Side-chain edits to a minibinder for ribosomal RNA large subunit methyltransferase H

The starting design is a 67-residue minibinder that lays two helices against its target, ribosomal RNA large subunit methyltransferase H. All structures here are computed models, so every effect on binding is a prediction and not a measurement.

Target sequence: MNIKLIAIGKTDNKNLQTLIDDYTKRLSFYIKFDLEIIADIKNVKNLSETQQKEKEGELILSKITPTDQLILLDENGKTFSSVAFSDQLQKKMNSGIKTLVFVIGGPYGFSDDVYKKTFGKISLSQMTFSHQMVRLFFIEQLYRGFTILKNEPYHHQ

Starting design: GRERRRAQLATAAHFRSMHRILAQILREDQERARREHGPTDAIDRQFREYMHALQMWAADWIREALQ

Along binder helix 1, M18, I21, L22, I25 and L26 cover a largely nonpolar patch that includes target L16, L19, Y23, M133, L136 and F137. Binder T11 and F15 rest against target Y154, while binder H14 and E28 form hydrogen bonds to target Y23 and N13, respectively. On helix 2, binder Y50 and A53 meet the target loop around F129, and binder L54 and W57 lie against target F137. Farther along, binder W61 leans on target R144, which also forms a salt bridge with binder E64.

Each round makes one edit to the template, meaning the best binder so far, and is judged against it. The starting design is the first template.

1. L22->N gives a much lower predicted affinity. In the template, this helix 1 leucine nestles among target L19, M133, L136 and F137. With asparagine, the binder cannot be placed reliably, so its new contacts are unknown. A short, polar amide is probably a poor substitute for leucine among side chains that offer it no hydrogen bonds. L22 stays.

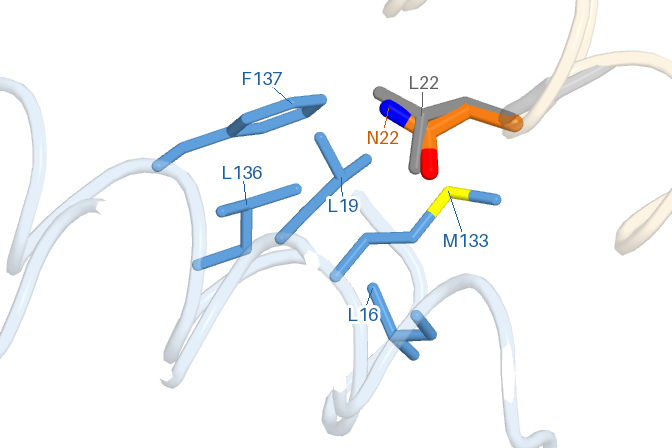
Binder edit L22->N, with the old side chain in gray, the new one in orange and target L16, L19, M133, L136 and F137 in blue. In every panel, a dashed line is a polar contact in that particular model; the discussion ignores those that don't recur across predictions.

2. With F15->H, predicted affinity is lower. Histidine preserves the contact that this helix 1 phenylalanine makes with target Y154, and it adds hydrogen bonds to target R144 and Y154. Those bonds may not repay the cost of taking a polar ring out of water, so the larger, nonpolar ring seems the better fit. The template keeps F15.

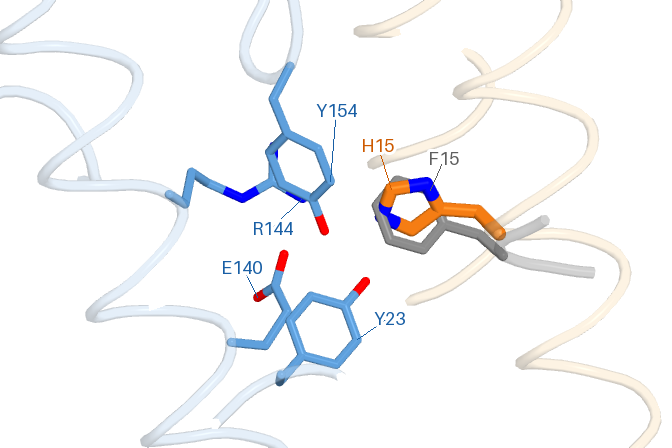
Binder edit F15->H beside target Y23, E140, R144 and Y154.

3. Predicted affinity is higher after W61->R on helix 2. Tryptophan lies against target R144, whereas arginine touches both R144 and E140, forming a salt bridge with target E140 and a hydrogen bond with target Q141. Binder W57 also gains contact with target E140. The new polar pairings appear to outweigh the repulsion expected from a positive charge near target R144. This design becomes the template.

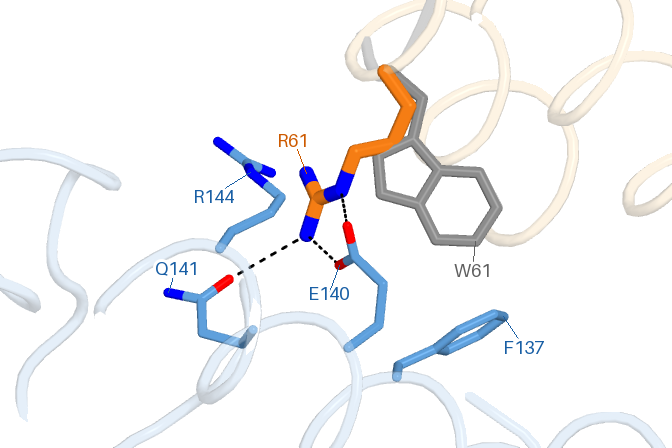
Binder edit W61->R with target F137, E140, Q141 and R144.

4. E28->V leaves predicted affinity about the same. In the current template, this helix 1 glutamate only grazes target N13, and valine finds no consistent partner. Elsewhere, binder R32 gains a salt bridge to target D12, but binder D29 brings a like charge near that same residue. These effects may offset each other, and the edit is not kept.

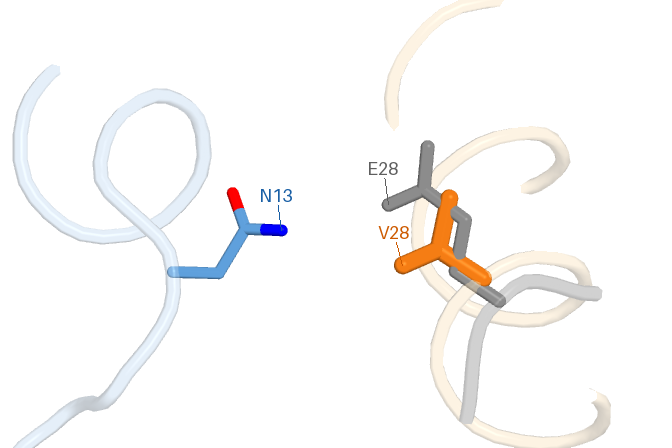
Binder edit E28->V near target N13.

5. After E49->F, predicted affinity is essentially unchanged. Both side chains make only glancing contact with target T128 from helix 2. An aromatic ring presumably adds little when it has so little surface to cover, and E49 remains.

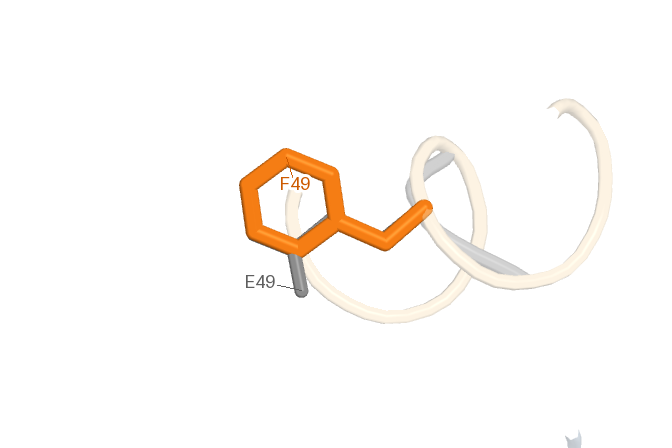
Binder edit E49->F, with no target residue near enough to be drawn.

6. A53->G yields a higher predicted affinity. On helix 2, alanine sits against target M127 and F129, while glycine merely brushes the target loop from M127 to F129. New contacts appear on the other helix, between binder A10 and target H156 and between binder F15 and target E140. Glycine usually costs a helix some stability, but removing the methyl group may let the binder settle more comfortably against the target. The template now carries A53->G/W61->R.

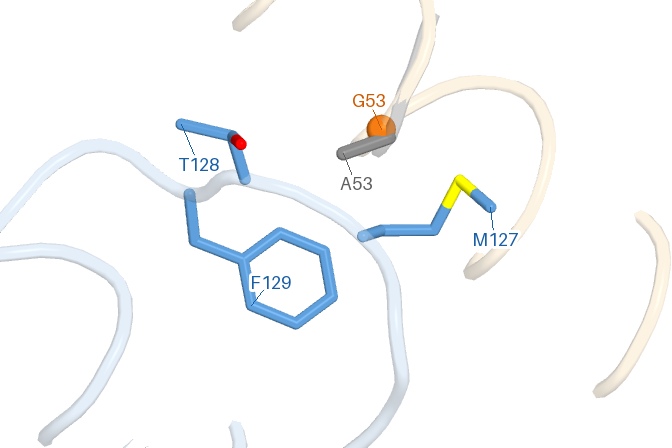
Binder edit A53->G opposite target M127, T128 and F129.

7. Predicted affinity holds about level with H14->D. The helix 1 histidine forms a hydrogen bond to target Y23, and aspartate bonds instead to the backbone of target Q157. One polar contact seems to stand in for the other, and the template retains H14.

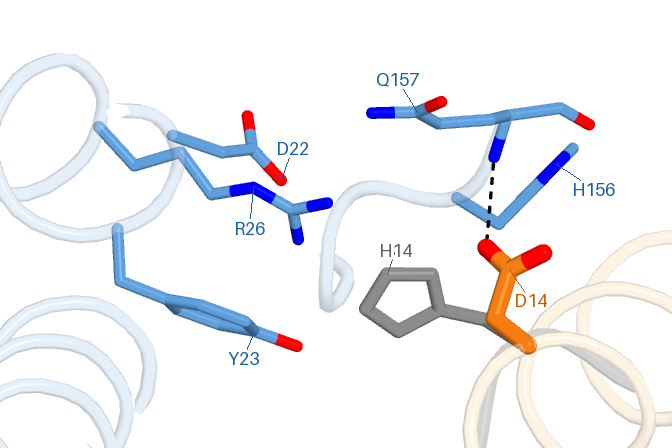
Binder edit H14->D among target D22, Y23, R26, H156 and Q157.

8. For F15->R, predicted affinity is far lower. The ring's packing against target E140 and Y154 gives way to a positive charge close to target R144. Binder A10, T11 and M18 lose contact with target H156, Y154 and L136, respectively, although binder M18 reaches target L19 and binder R61 bonds to target Q141. Together with round 2, this suggests that position 15 needs a nonpolar ring. Unlike the arginine at binder position 61, this one has no salt bridge to offset the repulsion. The edit is dropped.

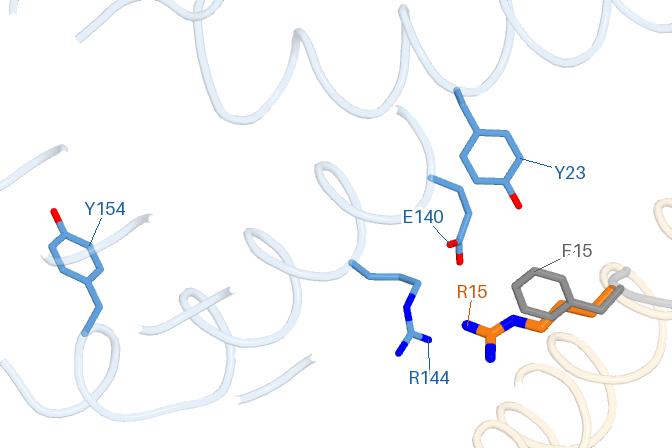
Binder edit F15->R with target Y23, E140, R144 and Y154.

9. M56->F makes no appreciable difference to predicted affinity. Either side chain rests on target M127 from helix 2. On helix 1, binder A7 gains contact with target H155 and binder T11 bonds to the backbone of target Y154 and H155, while binder A10 leaves target H156. The rearrangement brings no evident net benefit, so M56 stays.

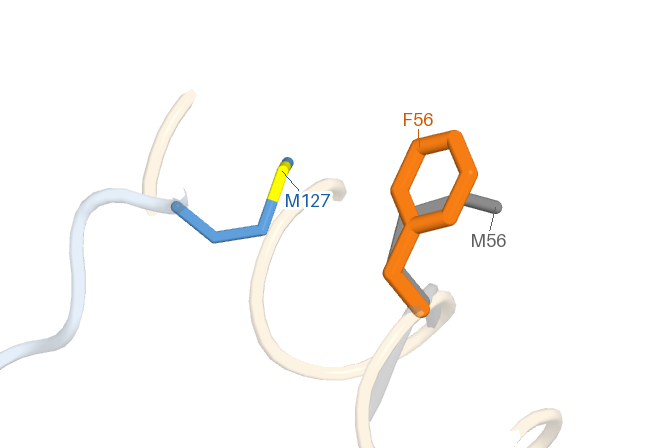
Binder edit M56->F next to target M127.

10. Lower predicted affinity follows M18->K. Methionine extends from helix 1 to target Y23 and L136, whereas lysine gives up both and touches target L19. Although similarly long and flexible, lysine ends in a charge that probably suits this nonpolar patch poorly. A hydrogen bond gained between binder E28 and target N13 does not make up the difference, and M18 is retained.

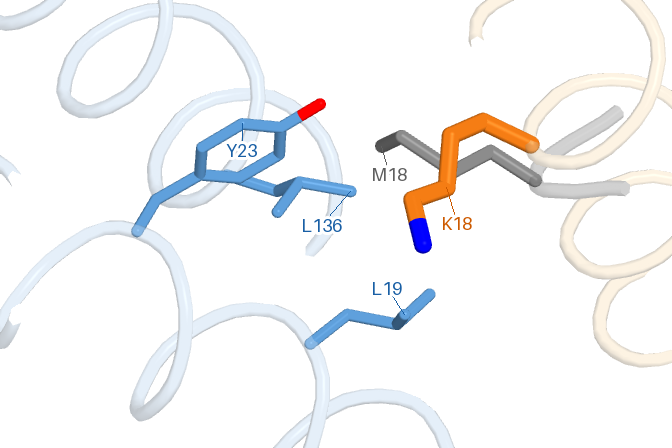
Binder edit M18->K beside target L19, Y23 and L136.

11. With L26->F, predicted affinity is much lower. Leucine on helix 1 contacts target M133, and phenylalanine reaches target F129 as well. However, the binder shifts, and its A10, T11 and F15 lose their respective contacts with target H156, Y154 and E140. The ring is probably too bulky for this spot, gaining a local contact at the expense of the fit farther along the helix. The template keeps L26.

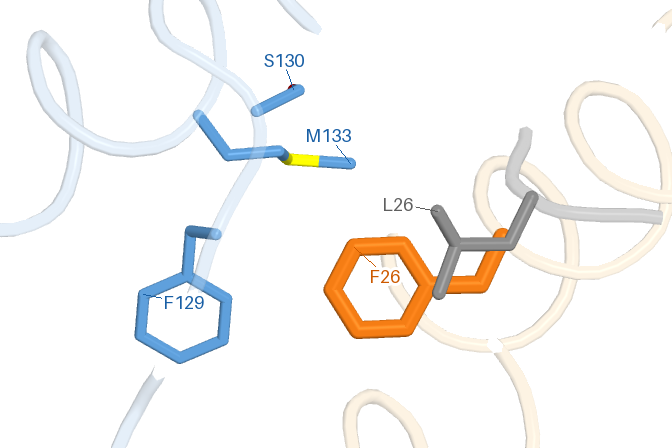
Binder edit L26->F against target F129, S130 and M133.

12. Predicted affinity is little changed by E64->M. The helix 2 glutamate has a hydrogen bond to target S82 and a salt bridge to target R144, while methionine simply lies along R144. Binder R61 gains a hydrogen bond to target Q141, and binder A10 and F15 part from target H156 and E140. The glutamate's polar contacts thus appear replaceable, but with nothing gained overall, E64 stays.

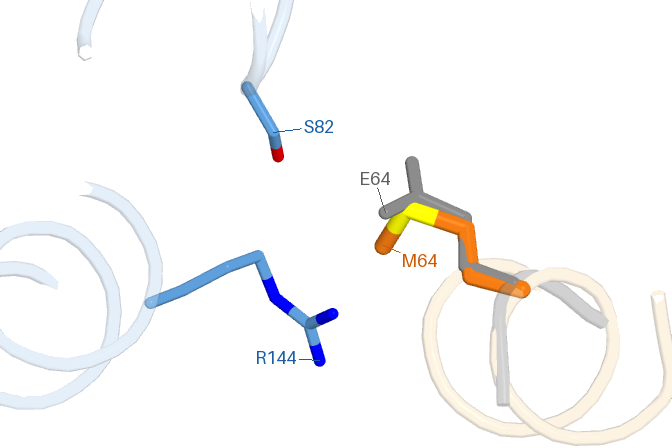
Binder edit E64->M near target S82 and R144.

13. G53->F results in lower predicted affinity. Where glycine hardly meets the target loop, phenylalanine presses on target S125 and F129. Binder M56 and W57 lose their contacts with target M127 and F129, and binder F15 loses target E140. The ring may prop its neighbors away from the surface. Since glycine fares better than both alanine and phenylalanine, this position seems to have little room, and G53 is kept.

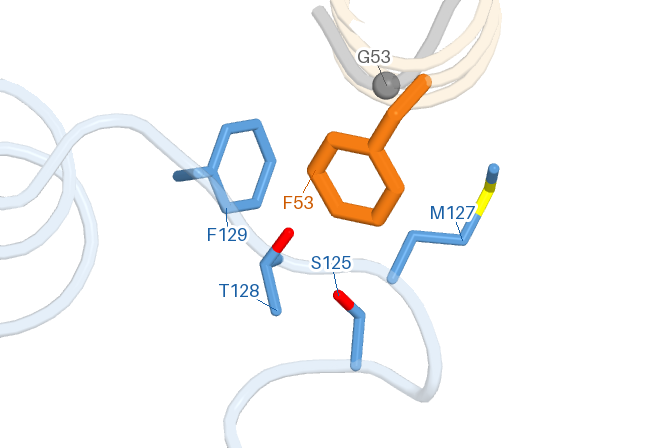
Binder edit G53->F with target S125, M127, T128 and F129.

14. With Y50->H, predicted affinity stays roughly where it is. Both rings reach from helix 2 to target T128, F129 and S130, which suggests that the smaller, more polar ring covers this loop adequately. The template continues with Y50.

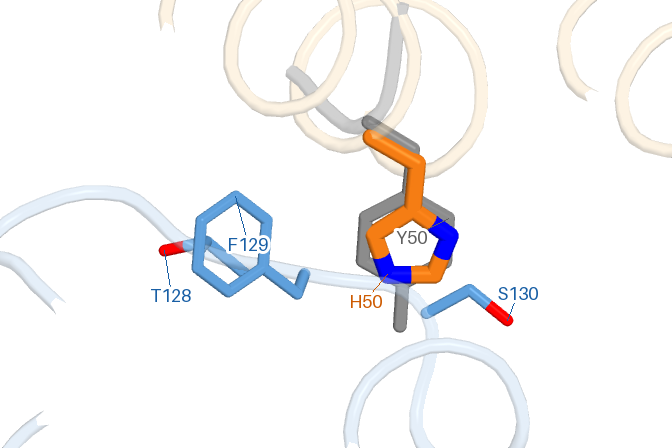
Binder edit Y50->H alongside target T128, F129 and S130.

15. Predicted affinity is lower with L22->Q. Glutamine keeps leucine's contacts with target M133, L136 and F137 but misses target L19. Binder A10 and T11 also separate from target H156 and Y154, though binder R61 gains a hydrogen bond to target Q141. As in round 1, the likely problem is an amide in nonpolar surroundings. Glutamine's greater length might explain the milder loss, but the two rounds use different templates. L22 again stays.

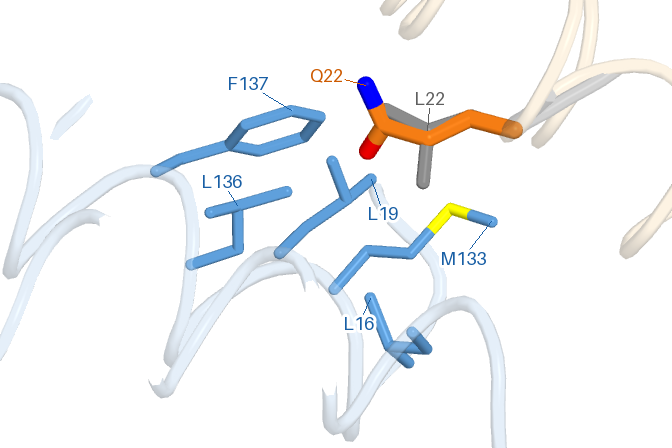
Binder edit L22->Q among target L16, L19, M133, L136 and F137.

16. T11->M leads to lower predicted affinity. Threonine on helix 1 touches target Y154 and forms a hydrogen bond to target H156, and methionine preserves only the Y154 contact. Binder F15, M18 and R61 lose packing against target E140, L136 and R144, respectively, while binder E28 gains a hydrogen bond to target N13. A compact side chain with a hydroxyl seems to fit here better than a long, nonpolar one. The edit is set aside.

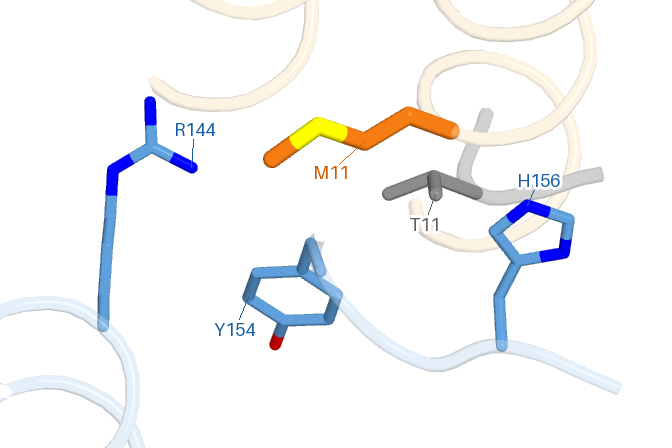
Binder edit T11->M beside target R144, Y154 and H156.

The best design overall is A53->G/W61->R. Its predicted affinity is much higher than that of the starting design, and its interface is modeled with confidence.

Final design: GRERRRAQLATAAHFRSMHRILAQILREDQERARREHGPTDAIDRQFREYMHGLQMWAADRIREALQ

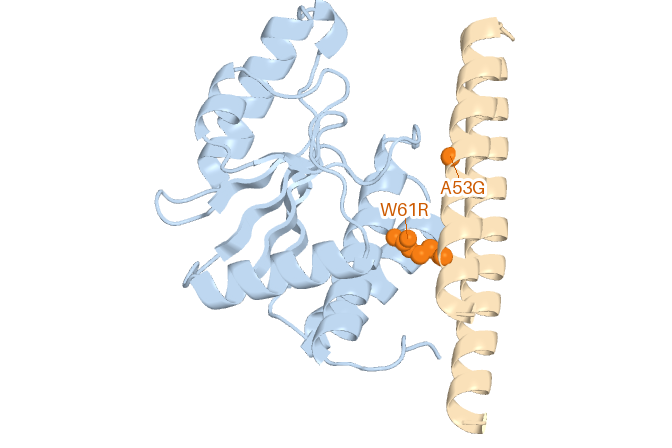
The final complex, with the target in pale blue, the binder in pale orange and the edits A53->G/W61->R marked by orange spheres.

The predictions favor a binder whose helix 1 presents well-fitted nonpolar side chains: L22 among target L19, M133, L136 and F137, M18 against target Y23 and L136, and L26 against target M133. Near target Y154, they favor a nonpolar ring at binder position 15 and a small side chain capable of hydrogen bonding at position 11. On helix 2, they prefer glycine at position 53, facing the target loop around F129, and arginine at position 61, paired with target E140. Binder I25 and W57 also lie in the interface, though no round tests them.

Binder positions 14, 28, 49, 50, 56 and 64 each tolerate the one replacement tried, without predicted gain. The changes to avoid, according to the models, are polar or charged side chains at binder positions 15, 18 and 22 and added bulk at positions 11, 26 and 53, even when the new side chain makes fresh contacts of its own.